The target is a DUF2528 family protein from Enterobacterales, with this sequence: MSDVKRYEIIWDAHEDAPVLTVEIDHSICTDVSLHQINNFFINAEDRYLDSDCDITVTVLKMLAVFCFTEQTYQGWNVEGLIDLFKDGNVEGWPPMNGSEGIKILACDVPGVHYDDMEVEEVS

The binder was a nanobody, which started as: EVQLLESGGGEVQPGGSLRLSCAASGFTFSDYYMSWYRQAPGKQREWVSTINFDGYASYAESVKGRFTISRDNAKNTLYLQMSSLRAEDTAVYYCAAREATDDVFSRTDGSSYDYWGQGTLVTVKP

Computed backbone of the complex, before any changes:
């Protein structure tokens, strides 16, 4: 039986509030799988506790860090972004095409806007 | 000075097994991500596997289920247990080390790896 859920991860501190949309089939990408992703990187327990011990939220925030960082520089369409994860090319991350139960559906490109800059002389 | 010294390579028949070792010195081994890479003649260097400081591992799809990475932090040694070897596994195998950062991602192209060994040759006979 599938257990498919769709999530939006919003960078709400950014003026444009860019959104990453992800679908997880929890019958395939289980809590064990999500913990393995988190535990591959340092500070795993701190991230988990900071997310109220919700491993799905923990891993989705981590994925958003990568995706928004990548999109700031590259601006991939969704197929290009998914393709970055094939063949284990992003260490510690499964494919993002749904074959292991996690799939990127969309990711906004964060803007860097001239009008948001402020200059201050500091000496 | 940092040193990574691989050993355990050799010739083997298809379906055979080998165990590679990498002796590390000159850094705090338990703080580092450790990886195996390989390079076949005429090909680009290819990521094989990475193990973090706590023993969590990731594998290239081509070796998943056949290779097992491990580490012994007390002996400053990284291992690669290879089984069900195939002709396409013939390559020079390299040990690599990178320091852990706060990043929650890393690419397998090797650009983030600071230290590399000289390599050990594995030949799987046709």
């Amino acid at each position: 039986m599938s257990d498919v859920k769709r999530y939006e991860i919003i960078w709400d501190a950014h003026e444009d509030a860019p959104v990453l949309t992800v679908e997880i089939d929890h019958s395939i990408c289980t809590d064990v799988s999500l913990h393995q992703i988190n535990n591959f990187f340092i500070n795993a327990e701190d991230r988990y506790l900071d997310s109220d011990c919700d491993i799905t939220v923990t891993v989705l925030k981590m994925l958003a860090v990568f995706c928004f960082t990548e999109q700031t520089y590259q601006g991939w369409n969704v197929e290009g972004l998914i393709d970055l994860f094939k063949d284990g090319n992003v260490e510690g991350w499964p494919p993002m095409n749904g074959s292991e139960g996690i799939k990127i559906l969309a990711c906004d490109v964060p803007g860097v806007h001239y009008d948001d800059m402020e200059v201050e002389e500091v000496s | 000075e940092v040193q990574l010294l691989e050993s355990g390579g050799g010739e083997v028949q298809p379906g055979g097994s080998l165990r590679l070792s990498c002796a590390a010195s000159g850094f705090t081994f338990s703080d580092y991500y450790m990886s195996w890479y390989r390079q076949a003649p005429g090909k680009q260097r290819e990521w094989v596997s990475t193990i973090n400081f706590d023993g969590y591992a990731s594998y290239a799809e081509s070796v998943k289920g056949r290779f097992t990475i491990s580490r012994d932090n007390a002996k400053n040694t990284l291992y690669l247990q290879m089984s069900s070897l195939r002709a396409e596994d013939t390559a020079v195998y390299y040990c690599a080390a990178r320091e852990a950062t706060d990043d929650v991602f890393s690419r397998t192209d090797g650009s983030s790896y600071d230290y590399w060994g000289q390599g050990t040759l594995v030949t799987v006979k046709p």

The site on the target combined helices and loops. It included a stretch with N39, F40, F41 and I42, hydrophobic helical residues such as M62, V65 and F66, and a loop running from G88 through E91 to W93. Residues are numbered sequentially along each chain, without an antibody numbering scheme. All structures here were modeled, and every effect on binding is a computed estimate that has not been tested in the lab.

The first mutant carried N52E in the binder's CDR2. N52 lay against the target's F40 and hydrogen-bonded to the backbone of N39 and F40. Predicted affinity following N52E turned out far lower, and the mutant could not be placed reliably on the target. Glutamate lacks asparagine's hydrogen-bond donor and adds length and charge, probably a poor match for that backbone.

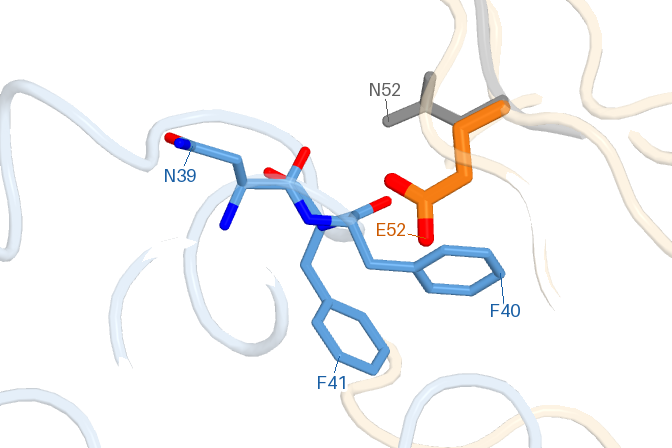
N52E, laid onto the earlier design's pose beside target N39, F40 and F41, with the old side chain gray, the new one orange and target residues blue. Throughout, dashed lines are the polar contacts of just the one model drawn; the text goes by what most predictions agree on, which may be fewer bonds.

Next came Y33L in CDR1, where tyrosine touched the target's F40 and hydrogen-bonded to its backbone. Introduced into the starting design, Y33L produced a loss in predicted binding. Leucine still reached F40, but the hydrogen bond was gone, and the binder's V104 lost contact with target M62 and V65. Hydrophobic contact alone apparently could not replace the tyrosine.

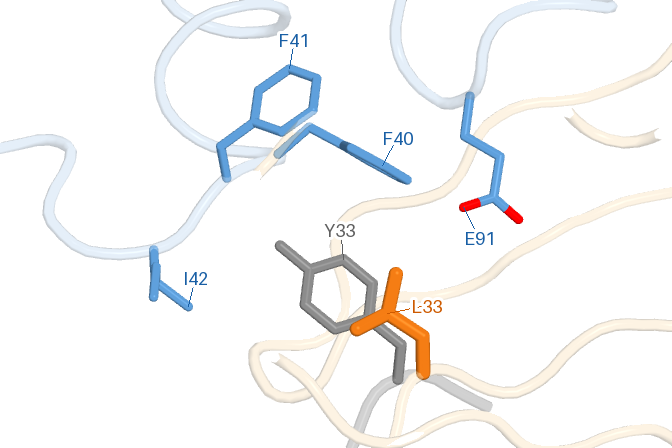
Y33L with target F40, F41, I42 and E91.

V104L changed that CDR3 valine, which sat against target M62 and V65 while its backbone hydrogen-bonded to W93. Under V104L, modeled binding was better. Leucine kept those interactions and also reached F41, and the binder's D102 settled against target I42. The longer side chain probably filled this hydrophobic patch more completely. V104L was carried forward in the best design so far.

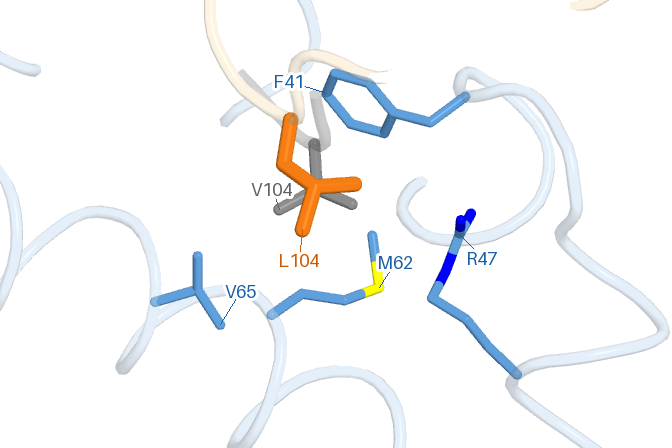
V104L among target F41, R47, M62 and V65.

R107Q replaced a CDR3 arginine that formed a salt bridge with the target's E70. With R107Q, the predicted association seemed to hold. Glutamine only grazed target N89, suggesting that the salt bridge had contributed little overall. The mutation was not kept.

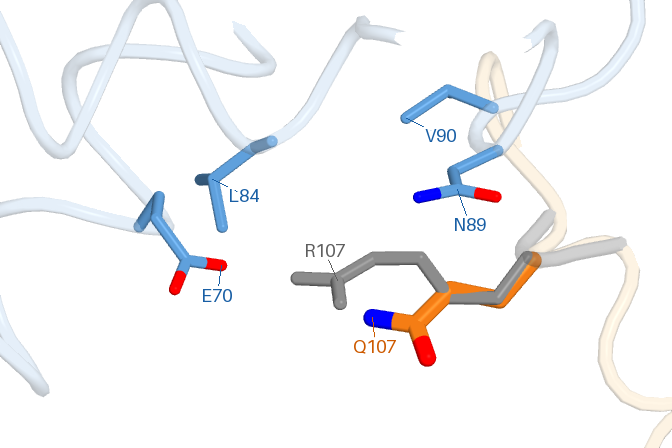
R107Q near target E70, L84, N89 and V90.

T108P altered the neighboring threonine, which rested on target N89 and E91 and hydrogen-bonded to the backbone of G88 and N89, also pairing its own backbone with that of N89. Computed affinity following T108P turned out lower. Proline retained only a contact with N89. It has neither a hydroxyl nor a backbone NH, which likely explains its poorer fit along this loop.

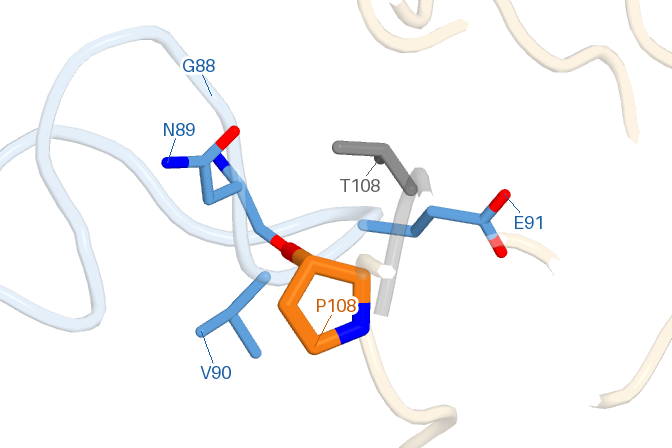
T108P beside target G88, N89, V90 and E91.

Y113F removed the hydroxyl from a CDR3 tyrosine that leaned on the target's E91 and hydrogen-bonded to it. Introduced into the best design so far, Y113F produced a loss in modeled binding. Phenylalanine hardly met E91. One possible reading is that a bulky ring without a polar tip made a poor neighbor for the carboxylate.

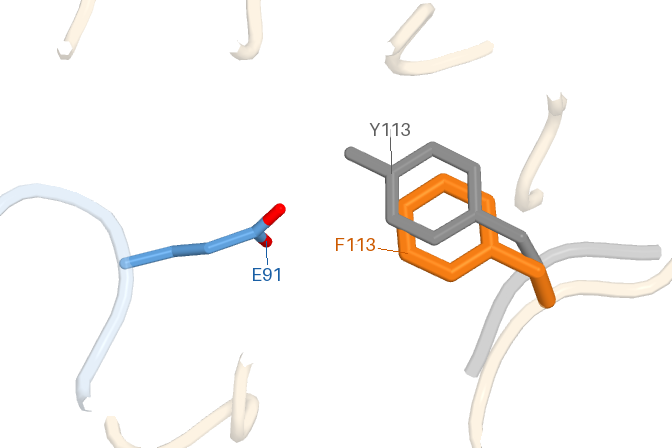
Y113F next to target E91.

R98Q changed another CDR3 partner of the target's E91, an arginine joined to it by a salt bridge. Under R98Q, predicted binding was far worse. No dependable bound arrangement emerged, so there were no new contacts to interpret, but the lost positive charge was a likely cause.

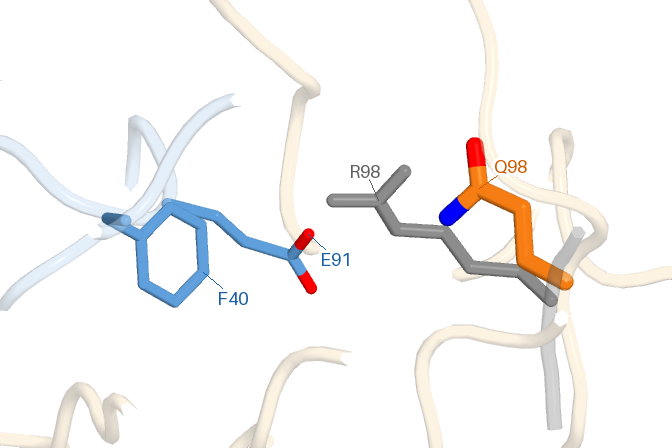
R98Q with target F40 and E91.

R98M swapped the same salt-bridging arginine for a long, nonpolar side chain. With R98M, the modeled association seemed to deteriorate sharply. Methionine only brushed target E91, and a new hydrogen bond from the binder's S106 to E91 did not make up the difference. Both neutral replacements fared badly, which pointed to a need for the charge pair, and R98 stayed.

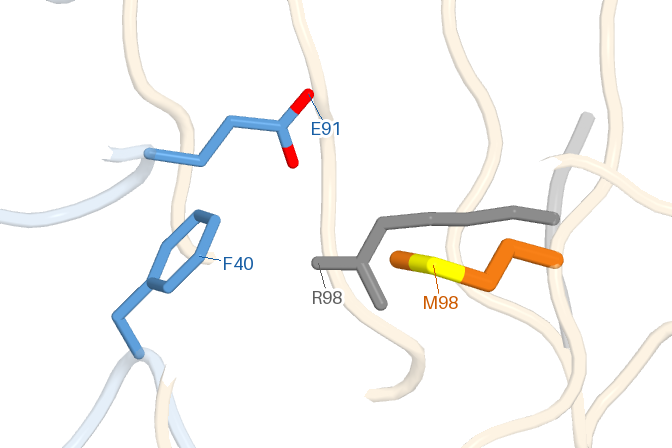
R98M with target F40 and E91.

Back in CDR2, F53M replaced a phenylalanine that lay against the target's I42. Predicted affinity following F53M turned out higher. Methionine scarcely touched I42, and the binder's D102 lost its contact there too, so the local contacts did not explain the gain. A small shift in the binder's seating may have helped, since its W47 now met target E91, its S106 hydrogen-bonded to E91 and its T108 reached V90. F53M joined V104L in the best design so far.

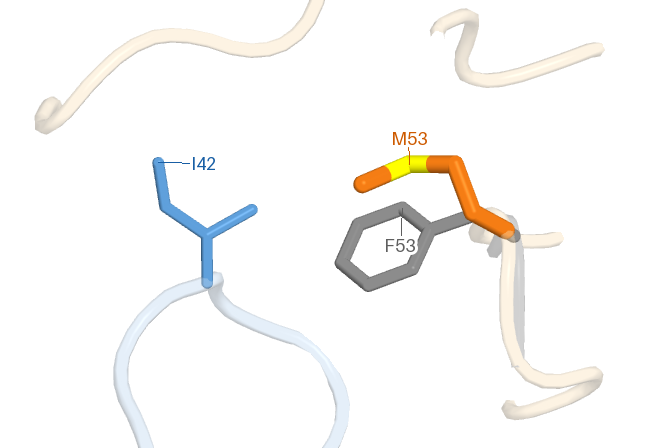
F53M beside target I42.

Y33W put a larger ring in place of the CDR1 tyrosine, which by now touched target F40 and I42 and hydrogen-bonded to the backbone of both. Introducing Y33W produced a large loss in computed binding. Tryptophan contacted F40 and F41 without those hydrogen bonds, and the binder's S58 lost its hold on target F40 and G92. Together with Y33L, this suggested that the position depended on tyrosine's shape and well-placed hydroxyl.

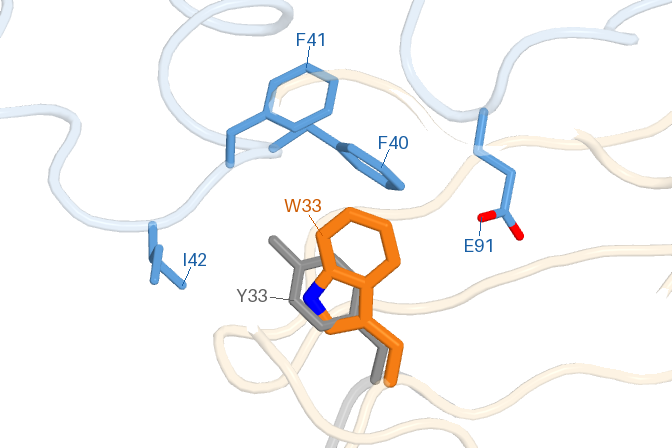
Y33W with target F40, F41, I42 and E91.

Y113V removed both ring and hydroxyl from the tyrosine that touched and hydrogen-bonded to target E91. Under Y113V, predicted binding was essentially unaffected. Valine made no lasting contact with the target, while the binder's Y56 and D102 picked up F40 and I42, respectively, perhaps in compensation. The tyrosine's hydrogen bond therefore looked dispensable here. The contacts did not settle why phenylalanine had been costly, though it was tried before F53M was added. Y113 was retained.

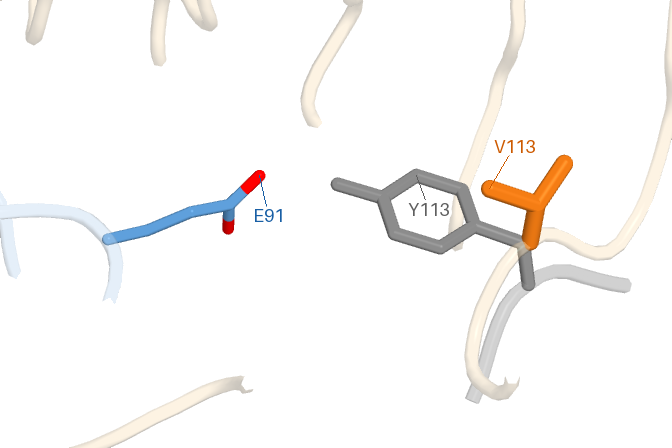
Y113V next to target E91.

R107F exchanged the arginine paired with target E70 for an aromatic residue. With R107F, the computed association seemed to hold. Phenylalanine settled against target F66 and V90, but the binder's W47 and S106 lost interactions with E91, and its S58 lost a hydrogen bond to G92. The gains and losses may have canceled, and the arginine stayed.

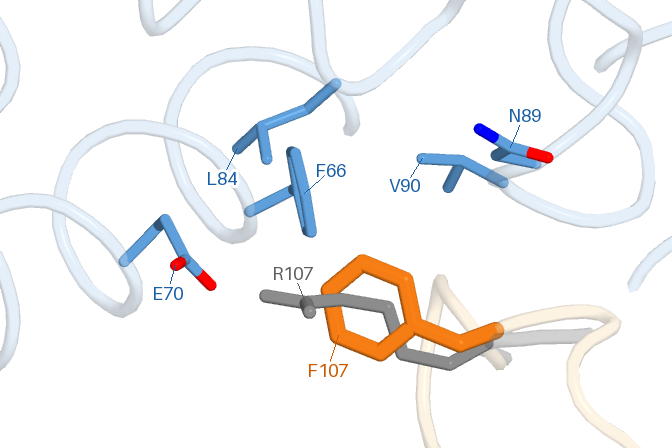
R107F among target F66, E70, L84, N89 and V90.

Y56S shortened a CDR2 tyrosine that lay across target Q36 and N39 and hydrogen-bonded to N39. Modeled affinity following Y56S turned out far lower. Serine made only glancing contact with N39 and F40. It also has a hydroxyl, but was probably too short to put it in the same place or cover the surface beneath the ring.

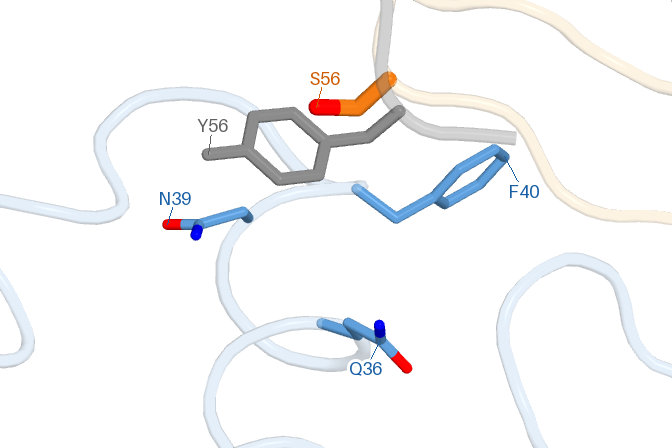
Y56S beside target Q36, N39 and F40.

Y56L put leucine in place of the same tyrosine over target Q36 and N39. Introduced into the best design so far, it produced a loss in predicted binding, though a smaller one than Y56S. Leucine rested on N39 and F40 with no hydrogen bond, and the binder's T50 and S58 slipped off F40. Bulk seemed to supply only part of what tyrosine offered.

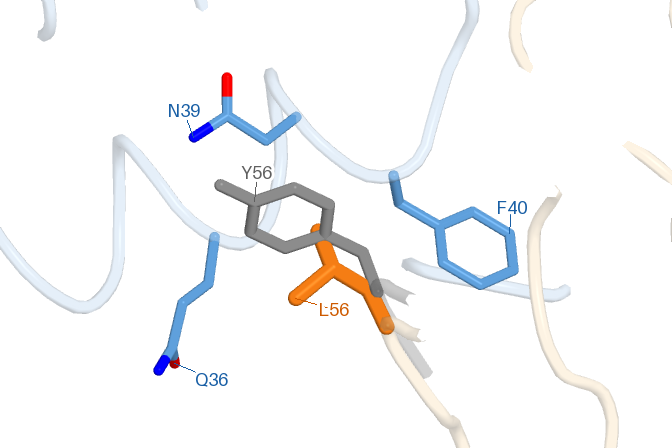
Y56L beside target Q36, N39 and F40.

S106V changed a CDR3 serine that held the target's E91 through both a backbone-to-backbone hydrogen bond and a side-chain one. Under S106V, modeled binding was better. Valine preserved the backbone bond and pressed against E91, while the binder's D102 regained target I42. Valine favors an extended backbone and can cover glutamate's nonpolar stem, which may have been worth more than another hydrogen bond to an already well-partnered carboxylate. The mutation was kept.

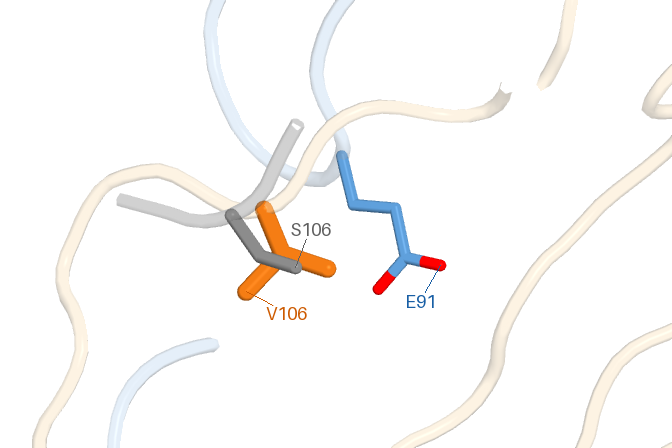
S106V next to target E91.

The best design overall was V104L/F53M/S106V, predicted to bind far better than the start, with a confidently modeled interface. Its sequence was: EVQLLESGGGEVQPGGSLRLSCAASGFTFSDYYMSWYRQAPGKQREWVSTINMDGYASYAESVKGRFTISRDNAKNTLYLQMSSLRAEDTAVYYCAAREATDDLFVRTDGSSYDYWGQGTLVTVKP

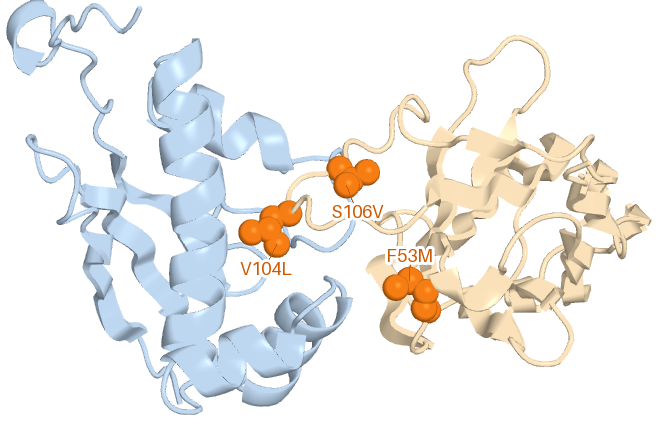
The whole final complex, with the target pale blue, the binder pale orange and the side chains changed by V104L/F53M/S106V as orange spheres.

For this target, the predictions favored a binder that surrounds E91 and follows the backbone of its loop. On the binder, that meant arginine at 98 for the salt bridge, threonine at 108 for hydrogen bonds and valine at 106 for close contact. Around the target's N39 and F40, they favored the binder's Y33, N52 and Y56, each combining a snug fit with a hydrogen-bonding group. The hydrophobic patch of target F41, M62 and V65 was better served by leucine than valine at binder position 104, and methionine was preferred to phenylalanine at 53 for less clear reasons.

Binder position 107 tolerated both glutamine and phenylalanine, and 113 tolerated valine, although phenylalanine there lowered predicted binding. Above all, the predictions argued against neutralizing the binder's R98, putting glutamate at 52 or proline at 108, and replacing the tyrosines at 33 and 56 with residues that offer only bulk or only a hydroxyl.